# Shaping a minibinder against a hydrogenase maturation protease

The starting design is a 71-residue minibinder that rests its second helix, its third strand and the adjoining loop against a hydrogenase maturation protease from Rhodospirillales. All structures and binding changes here are computed, not measured.

Target sequence: MVRRVSAILVIGIGHSFRTDDGIGPKLAELVAARHLADVTAITHHGEGTGLMELWSGADRVILIDATISGAAPGTIRQWDANNPLPAGLFPTGSHLFGVAEGIELARRLGRLPPSLTIIGIEAADLARGEALSPAVEAALPQALQTVLDLISG

Starting binder: MSEEELKEIAAEFGAKVRFDEANKKYIVSLGGVAFSIPPEPEEPSEEQKKSFRRLVRLIGELANKERREAQ

Predicted structure:
Amino acid sequence: MVRRVSAILVIGIGHSFRTDDGIGPKLAELVAARHLADVTAITHHGEGTGLMELWSGADRVILIDATISGAAPGTIRQWDANNPLPAGLFPTGSHLFGVAEGIELARRLGRLPPSLTIIGIEAADLARGEALSPAVEAALPQALQTVLDLISG
Amino acid sequence: MSEEELKEIAAEFGAKVRFDEANKKYIVSLGGVAFSIPPEPEEPSEEQKKSFRRLVRLIGELANKERREAQ
């Protein structure tokens, strides 16, 4: 009998050309470079209607995104998506329907993965640009460790 | 996407689109389920259409689910 192996999916949300909106993609890249067993790390542009298909079949999902809340740039926060997310923290960006809206739609449809954790990193700057702001760049080691700790926990 | 394009796509699924003047947003609805959309997202037009079709389909699925649960 062949059993399906459970997978951990890390999704880095954002665009590397929008300054701090690149934090998700950067962290996904760093996780992928660790070549961890049973972990897949991908990037996603953040369009919300496609998320349910993206995480279908994964047992644990860690989604990384930038937040805009008035907190100090580089602040790292974590949410269990089994609970409703705070309104207005996750910018929709250029999309018709964003990540936070997609998660809520999935919750109402009963299509969340069994475990969905959201890691938010507070952005300083979302203008066009390829480099992370100094505050967000400085948060990278701790943000990466947060993600790695979730994977091993 | 224009309002006309939104209405054409929504009609494929039996959904309705209206503009909410107070909040400056479009409201798409089907079977008692509604979601709002910004009037001019920055996504390319073809990506907007794909996303909106997917959204309207998912709204329909949710409306059916909620109707069944209410019975």
């Amino acid at each position: 009998m062949v059993r399906r192996v459970s997978a951990i999916l890390v999704i880095g949300i954002g665009h590397s050309f929008r300054t701090d909106d690149g934090i998700g993609p950067k962290l996904a890249e760093l996780v992928a470079a660790r070549h961890l067993a049973d972990v897949t790390a991908i990037t996603h542009h953040g369009e919300g209607t496609g998320l349910m298909e993206l995480w279908s079949g994964a047992d644990r999902v860690i989604l990384i995104d930038a937040t805009i809340s008035g907190a100090a740039p580089g602040t790292i926060r974590q949410w269990d998506a089994n609970n409703p997310l705070p309104a207005g923290l996750f910018p929709t960006g250029s999309h018709l329907f964003g990540v936070a809206e997609g998660i809520e739609l999935a919750r109402r449809l009963g299509r969340l993965p069994p475990s969905l954790t959201i890691i938010g990193i507070e952005a300083a700057d979302l203008a066009r640009g390829e480099a992370l702001s100094p505050a967000v760049e400085a948060a990278l080691p701790q943000a990466l460790q947060t993600v790695l700790d979730l994977i091993s926990g | 996407m224009s309002e006309e394009e939104l209405k054409e796509i929504a009609a494929e699924f039996g959904a309705k689109v209206r503009f909410d003047e107070a909040n400056k947003k479009y409201i798409v609805s089907l079977g008692g389920v509604a979601f709002s959309i910004p009037p001019e997202p920055e996504e390319p037009s073809e990506e907007q259409k794909k996303s909106f079709r997917r959204l309207v389909r998912l709204i329909g699925e949710l409306a059916n689910k909620e109707r069944r649960e209410a019975q």

Along the binder's second helix, Leu55, Leu58 and Leu62 cover a largely nonpolar surface formed by target Thr49, Met52, Phe97, Leu105 and Leu109. Around them, binder Arg54, Glu61 and Glu66 form salt bridges with target Glu47, Arg111 and Arg108, respectively. On the strand, binder Phe35 lies against target Phe97 and Leu105, while binder Ile37 and Pro38 meet target Leu96.

Each variant is compared with its parent, the best design so far. Mutations are always in the binder.

## The first helix and the edges of the leucine patch

Ile9Leu is predicted to weaken binding. Neither side chain at this first-helix position keeps contact with the target, but binder Phe35 loses its packing against target Leu105. The altered branching may act indirectly, through the binder's own fold.

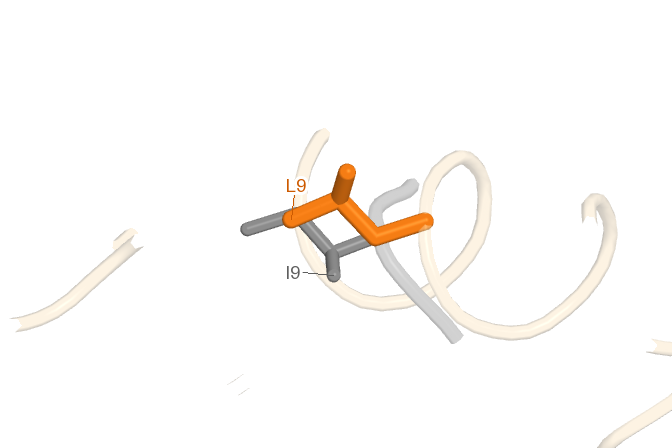
Ile9Leu has no target residue near enough to draw; close-ups show old side chains in gray, new ones in orange and target residues in blue. The close-ups each come from a single predicted structure, whose polar contacts are dashed; some don't hold up in repeat predictions, and the text doesn't count them.

Glu42His with Glu61Tyr is inferior by the score. Position 61 trades its salt bridge to target Arg111 for a glancing contact with target Leu109, and the new histidine only brushes target Ser94. Binder Gln48 gains packing against target Leu96. The lost charge pair is a plausible cost, though the two mutations cannot be separated.

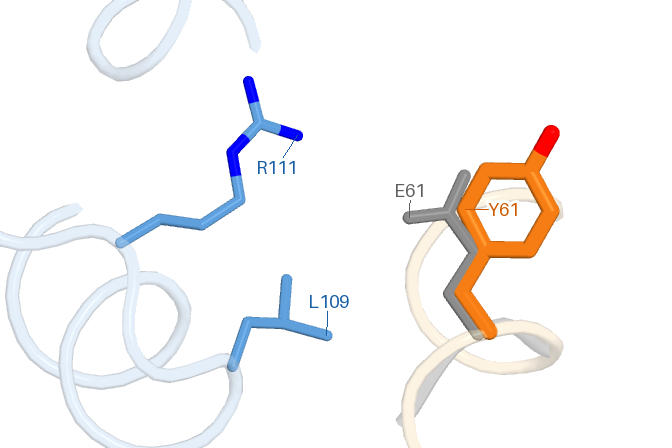
Glu61Tyr is shown with target Leu109 and Arg111.

Leu58Tyr leaves predicted binding about the same. Tyrosine covers the same target residues as leucine (Thr49, Met52, Leu105 and Leu109), and binder Arg57 gains a salt bridge to target Glu53. The site seems to accept a ring without rewarding it, so the starting design remains the parent.

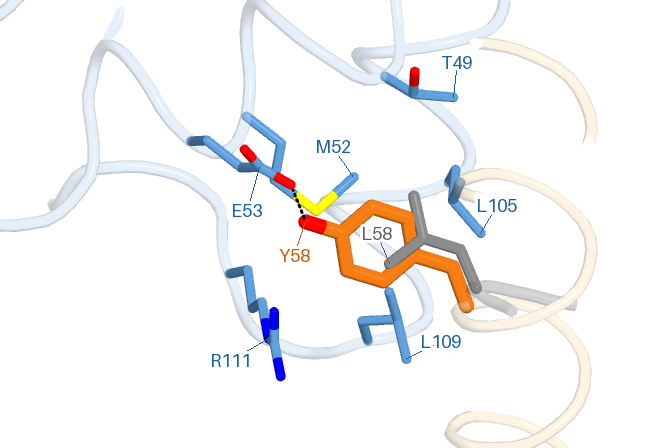
Leu58Tyr sits among target Thr49, Met52, Glu53, Leu105, Leu109 and Arg111.

## The amino terminus and the loop before the second helix

With Ser2Thr and Leu6Met, the modelled interaction gets stronger, and both are carried forward. Neither position touches the target steadily before or after, so direct contacts do not explain the gain.

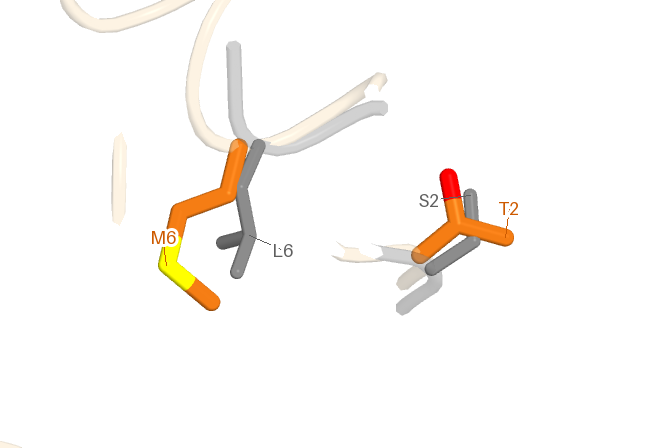
Ser2Thr and Leu6Met are shown, with no target residue close enough to include.

Glu43Leu with Leu62Asp is expected to hurt greatly. In the new parent, binder Glu43 hydrogen-bonds to target His95 and to the backbones of target Ser94 and Leu96. Leucine keeps the packing there but none of these bonds. Meanwhile, aspartate at 62 loses contact with target Arg108 and places a charge against nonpolar target Leu109. Either change could be costly.

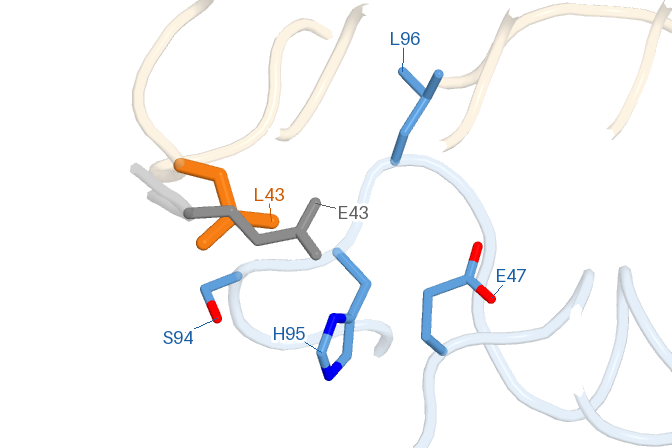
Glu43Leu appears beside target Glu47, Ser94, His95 and Leu96.

Pairing Glu43Asp with Phe52Ser makes the modelled interaction much weaker. Aspartate, one carbon shorter than glutamate, holds no steady target contact, and serine only grazes target Leu96, where phenylalanine had packed. Binder Phe35 and Ile37 also lose target Phe97 and Leu96, respectively, which suggests a wider shift in how the binder sits.

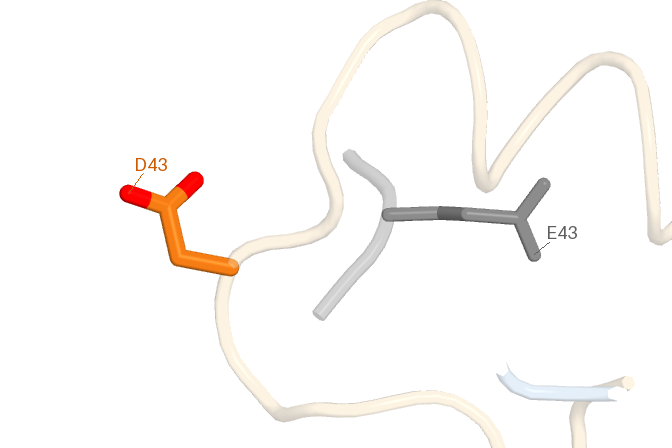
Glu43Asp is shown with the old binder laid onto the new pose and no target residue within drawing range.

## The flanks of the second helix

Glu66Trp is predicted to weaken binding. The salt bridge to target Arg108 disappears, and tryptophan finds no lasting contact in its place. Neighbouring binder Lys65 also loses its hydrogen bond to that arginine's backbone, so the cost may extend beyond the charge pair.

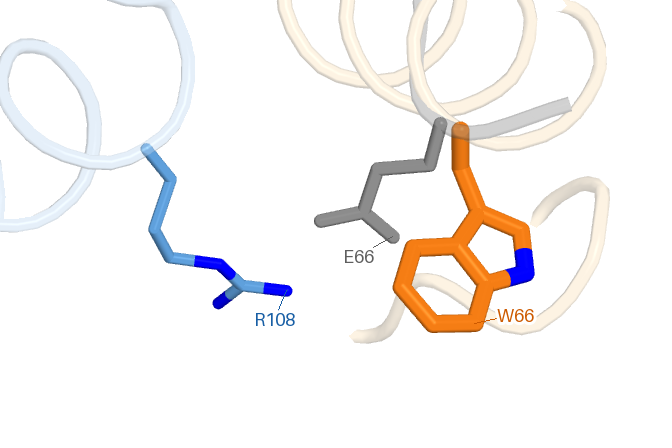
Glu66Trp is drawn with target Arg108.

Ser51Ile is superior by the score and joins the parent. Serine's hydrogen bond to target Glu47 is lost, but isoleucine still lies against that residue and also reaches target Leu96. Nearby, binder Gln48 gains contact with target Leu96 and binder Glu42 with target His95, while binder Glu43 gives up its backbone bond to target Ser94. Better burial of the target leucine probably outweighs the lost bonds.

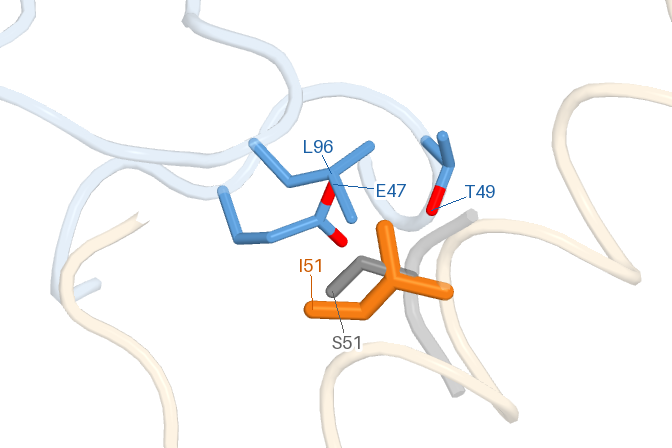
Ser51Ile is shown with target Glu47, Thr49 and Leu96.

Glu66Met makes little difference to the score and is not kept. Methionine only skims target Arg108, so the salt bridge appears dispensable. Binder Lys65 retains its backbone hydrogen bond this time, which may explain why methionine is tolerated where tryptophan is not.

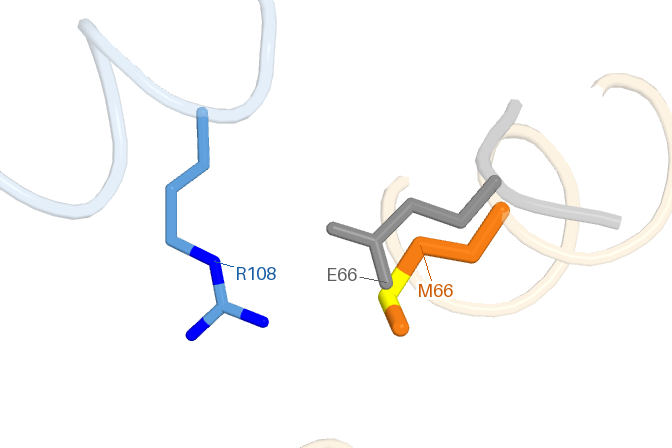
Glu66Met appears alongside target Arg108.

## Around target Leu96

Glu40Ile is expected to hurt. Glutamate hardly touches target Ser94, whereas isoleucine packs against target Leu96. However, binder Pro41 loses its own contact with that leucine, and binder Glu42 loses its packing and backbone hydrogen bond with target Ser94. The new nonpolar contact seems to come at the expense of the loop's fit.

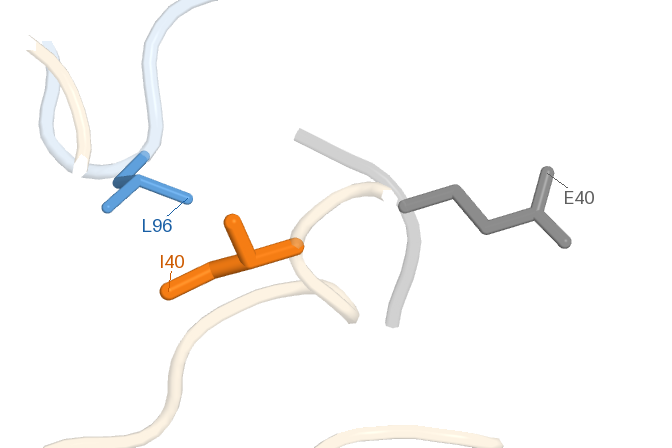
Glu40Ile is shown near target Leu96, with the old binder overlaid on the new pose.

Glu43Asp combined with Phe52Asn is far inferior by the score. Position 43 loses its hydrogen bonds to target His95 and Leu96, and asparagine scarcely reaches that leucine. Binder Ile37 and Glu42 also let go of the target loop. Both Glu43Asp variants replace Phe52 with a smaller polar residue, so the damage cannot be assigned to either position alone.

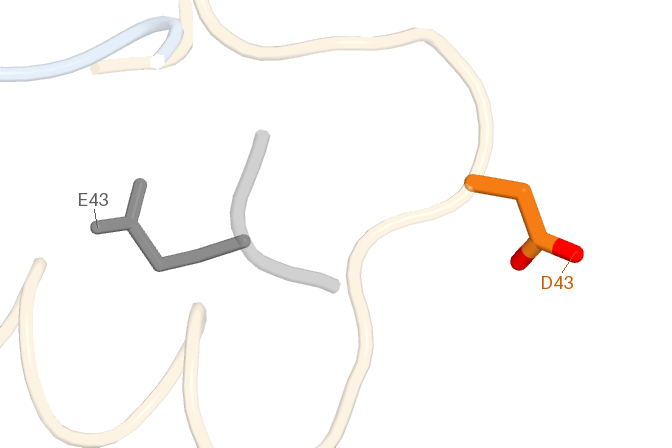
Glu43Asp is shown with the old binder superimposed on the new pose and no target residue near enough to draw.

With Ile51Trp, the modelled interaction gets weaker. Tryptophan stays against target Glu47 but misses target Leu96, and binder Glu42 loses contact with target His95. A broad, flat ring apparently fits this space less well than a compact branched chain.

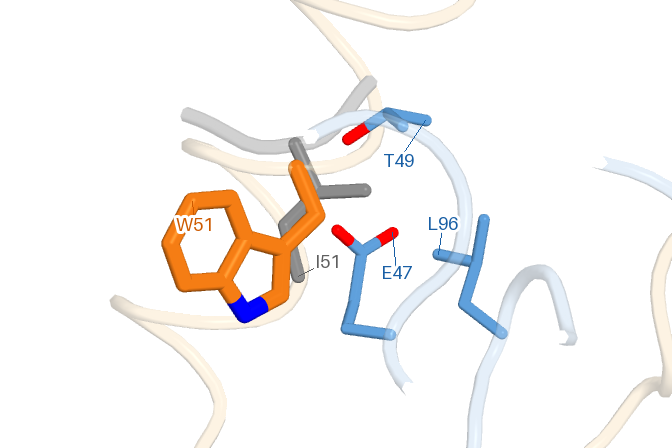
Ile51Trp is drawn with target Glu47, Thr49 and Leu96.

## The two helices

Ala10Gly is about neutral by the score, and the parent stays. Neither residue has a steady target contact. Glycine often destabilizes helices, but no clear penalty emerges here.

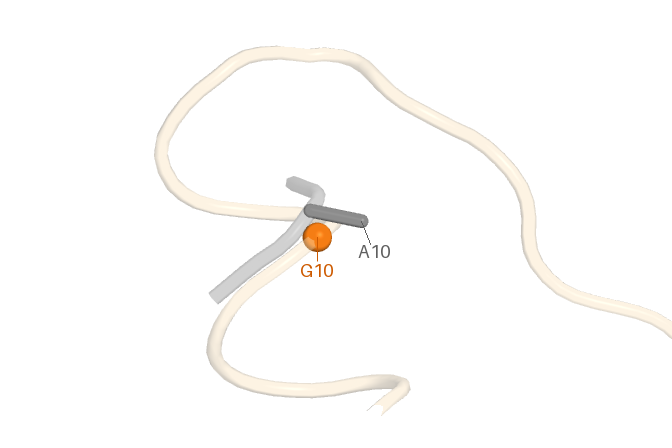
Ala10Gly is shown without target residues, as none is close enough.

Leu55Glu with Leu62Phe is predicted to weaken binding sharply. In the parent, binder Leu55 rests on target Thr49 and Phe97, and binder Leu62 on target Arg108 and Leu109. The variant cannot be placed reliably, so its contacts are unknown. Burying a charge at 55 and crowding at 62 are both possible causes.

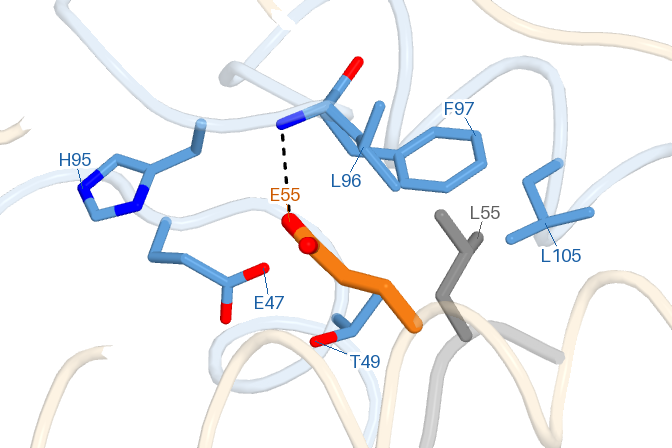
Leu55Glu is drawn with target Glu47, Thr49, His95, Leu96, Phe97 and Leu105.

Together, Ile51Tyr and Lys65Trp are expected to hurt. Like tryptophan at 51, tyrosine keeps target Glu47 but loses target Leu96. At 65, the hydrogen bond to the backbone of target Arg108 and the packing against target Leu109 give way to a faint touch on the arginine. Both losses may contribute.

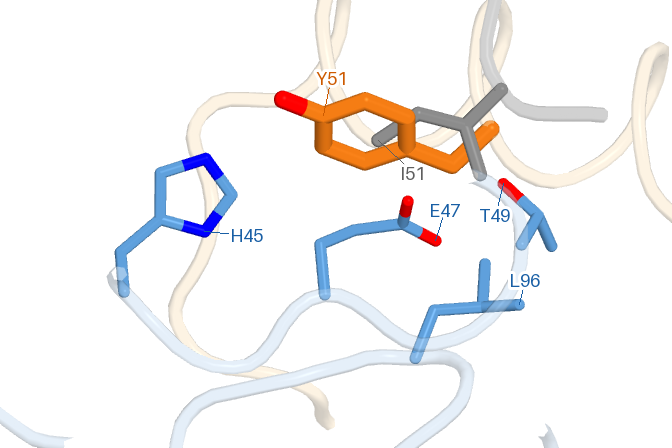
Ile51Tyr appears with target His45, Glu47, Thr49 and Leu96.

## Where the third strand meets the loop

Ile37Val with Pro38Asn is predicted to strengthen binding, and both are kept. Valine preserves the contact with target Leu96. Asparagine packs against target His95 and Leu96, hydrogen-bonds to the backbones of target Gly93 and His95, and pairs its own backbone with that of target Leu96. Binder Met1 also reaches this leucine, while binder Gln48 leaves it and binder Glu42 leaves target His95.

Proline has neither a backbone NH nor a polar side chain, so the added hydrogen bonding is an attractive explanation. However, no variant separates it from the valine's effect.

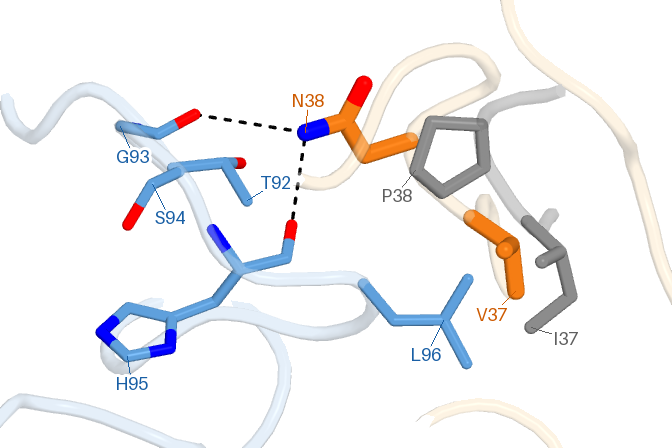
Pro38Asn and Ile37Val are shown with target Thr92, Gly93, Ser94, His95 and Leu96.

## The whole interface

The best design carries Ser2Thr, Leu6Met, Ile37Val, Pro38Asn and Ser51Ile. It is far superior to the start by the score, and its interface is predicted with confidence.

Final binder: MTEEEMKEIAAEFGAKVRFDEANKKYIVSLGGVAFSVNPEPEEPSEEQKKIFRRLVRLIGELANKERREAQ

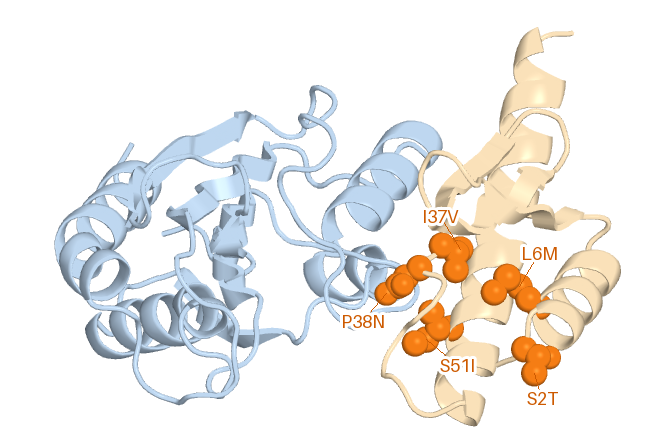
The final complex shows the target in pale blue and the binder in pale orange, with side chains that differ from the start as orange spheres.

Against the target's helices, the predictions favor a nonpolar face built from binder Phe35, Leu55, Leu58 and Leu62, with tyrosine tolerated at 58. Binder Arg54, Glu61 and Lys65 supply polar contacts around it, while position 66 accepts glutamate or methionine.

At the target loop from Gly93 to Leu96, they favor enclosing the leucine while hydrogen-bonding to the backbone. The best design does this with branched nonpolar side chains at binder positions 37 and 51, phenylalanine at 52, asparagine at 38, the backbone of 42 and glutamate at 43.

The predictions disfavor large rings at binder position 51, tryptophan at 66, isoleucine at 40 and leucine at 9. On the less certain evidence of paired mutations, they also argue against acidic residues at 55 or 62, rings at 61 or 65, small polar residues at 52, and a shorter or nonpolar side chain at 43.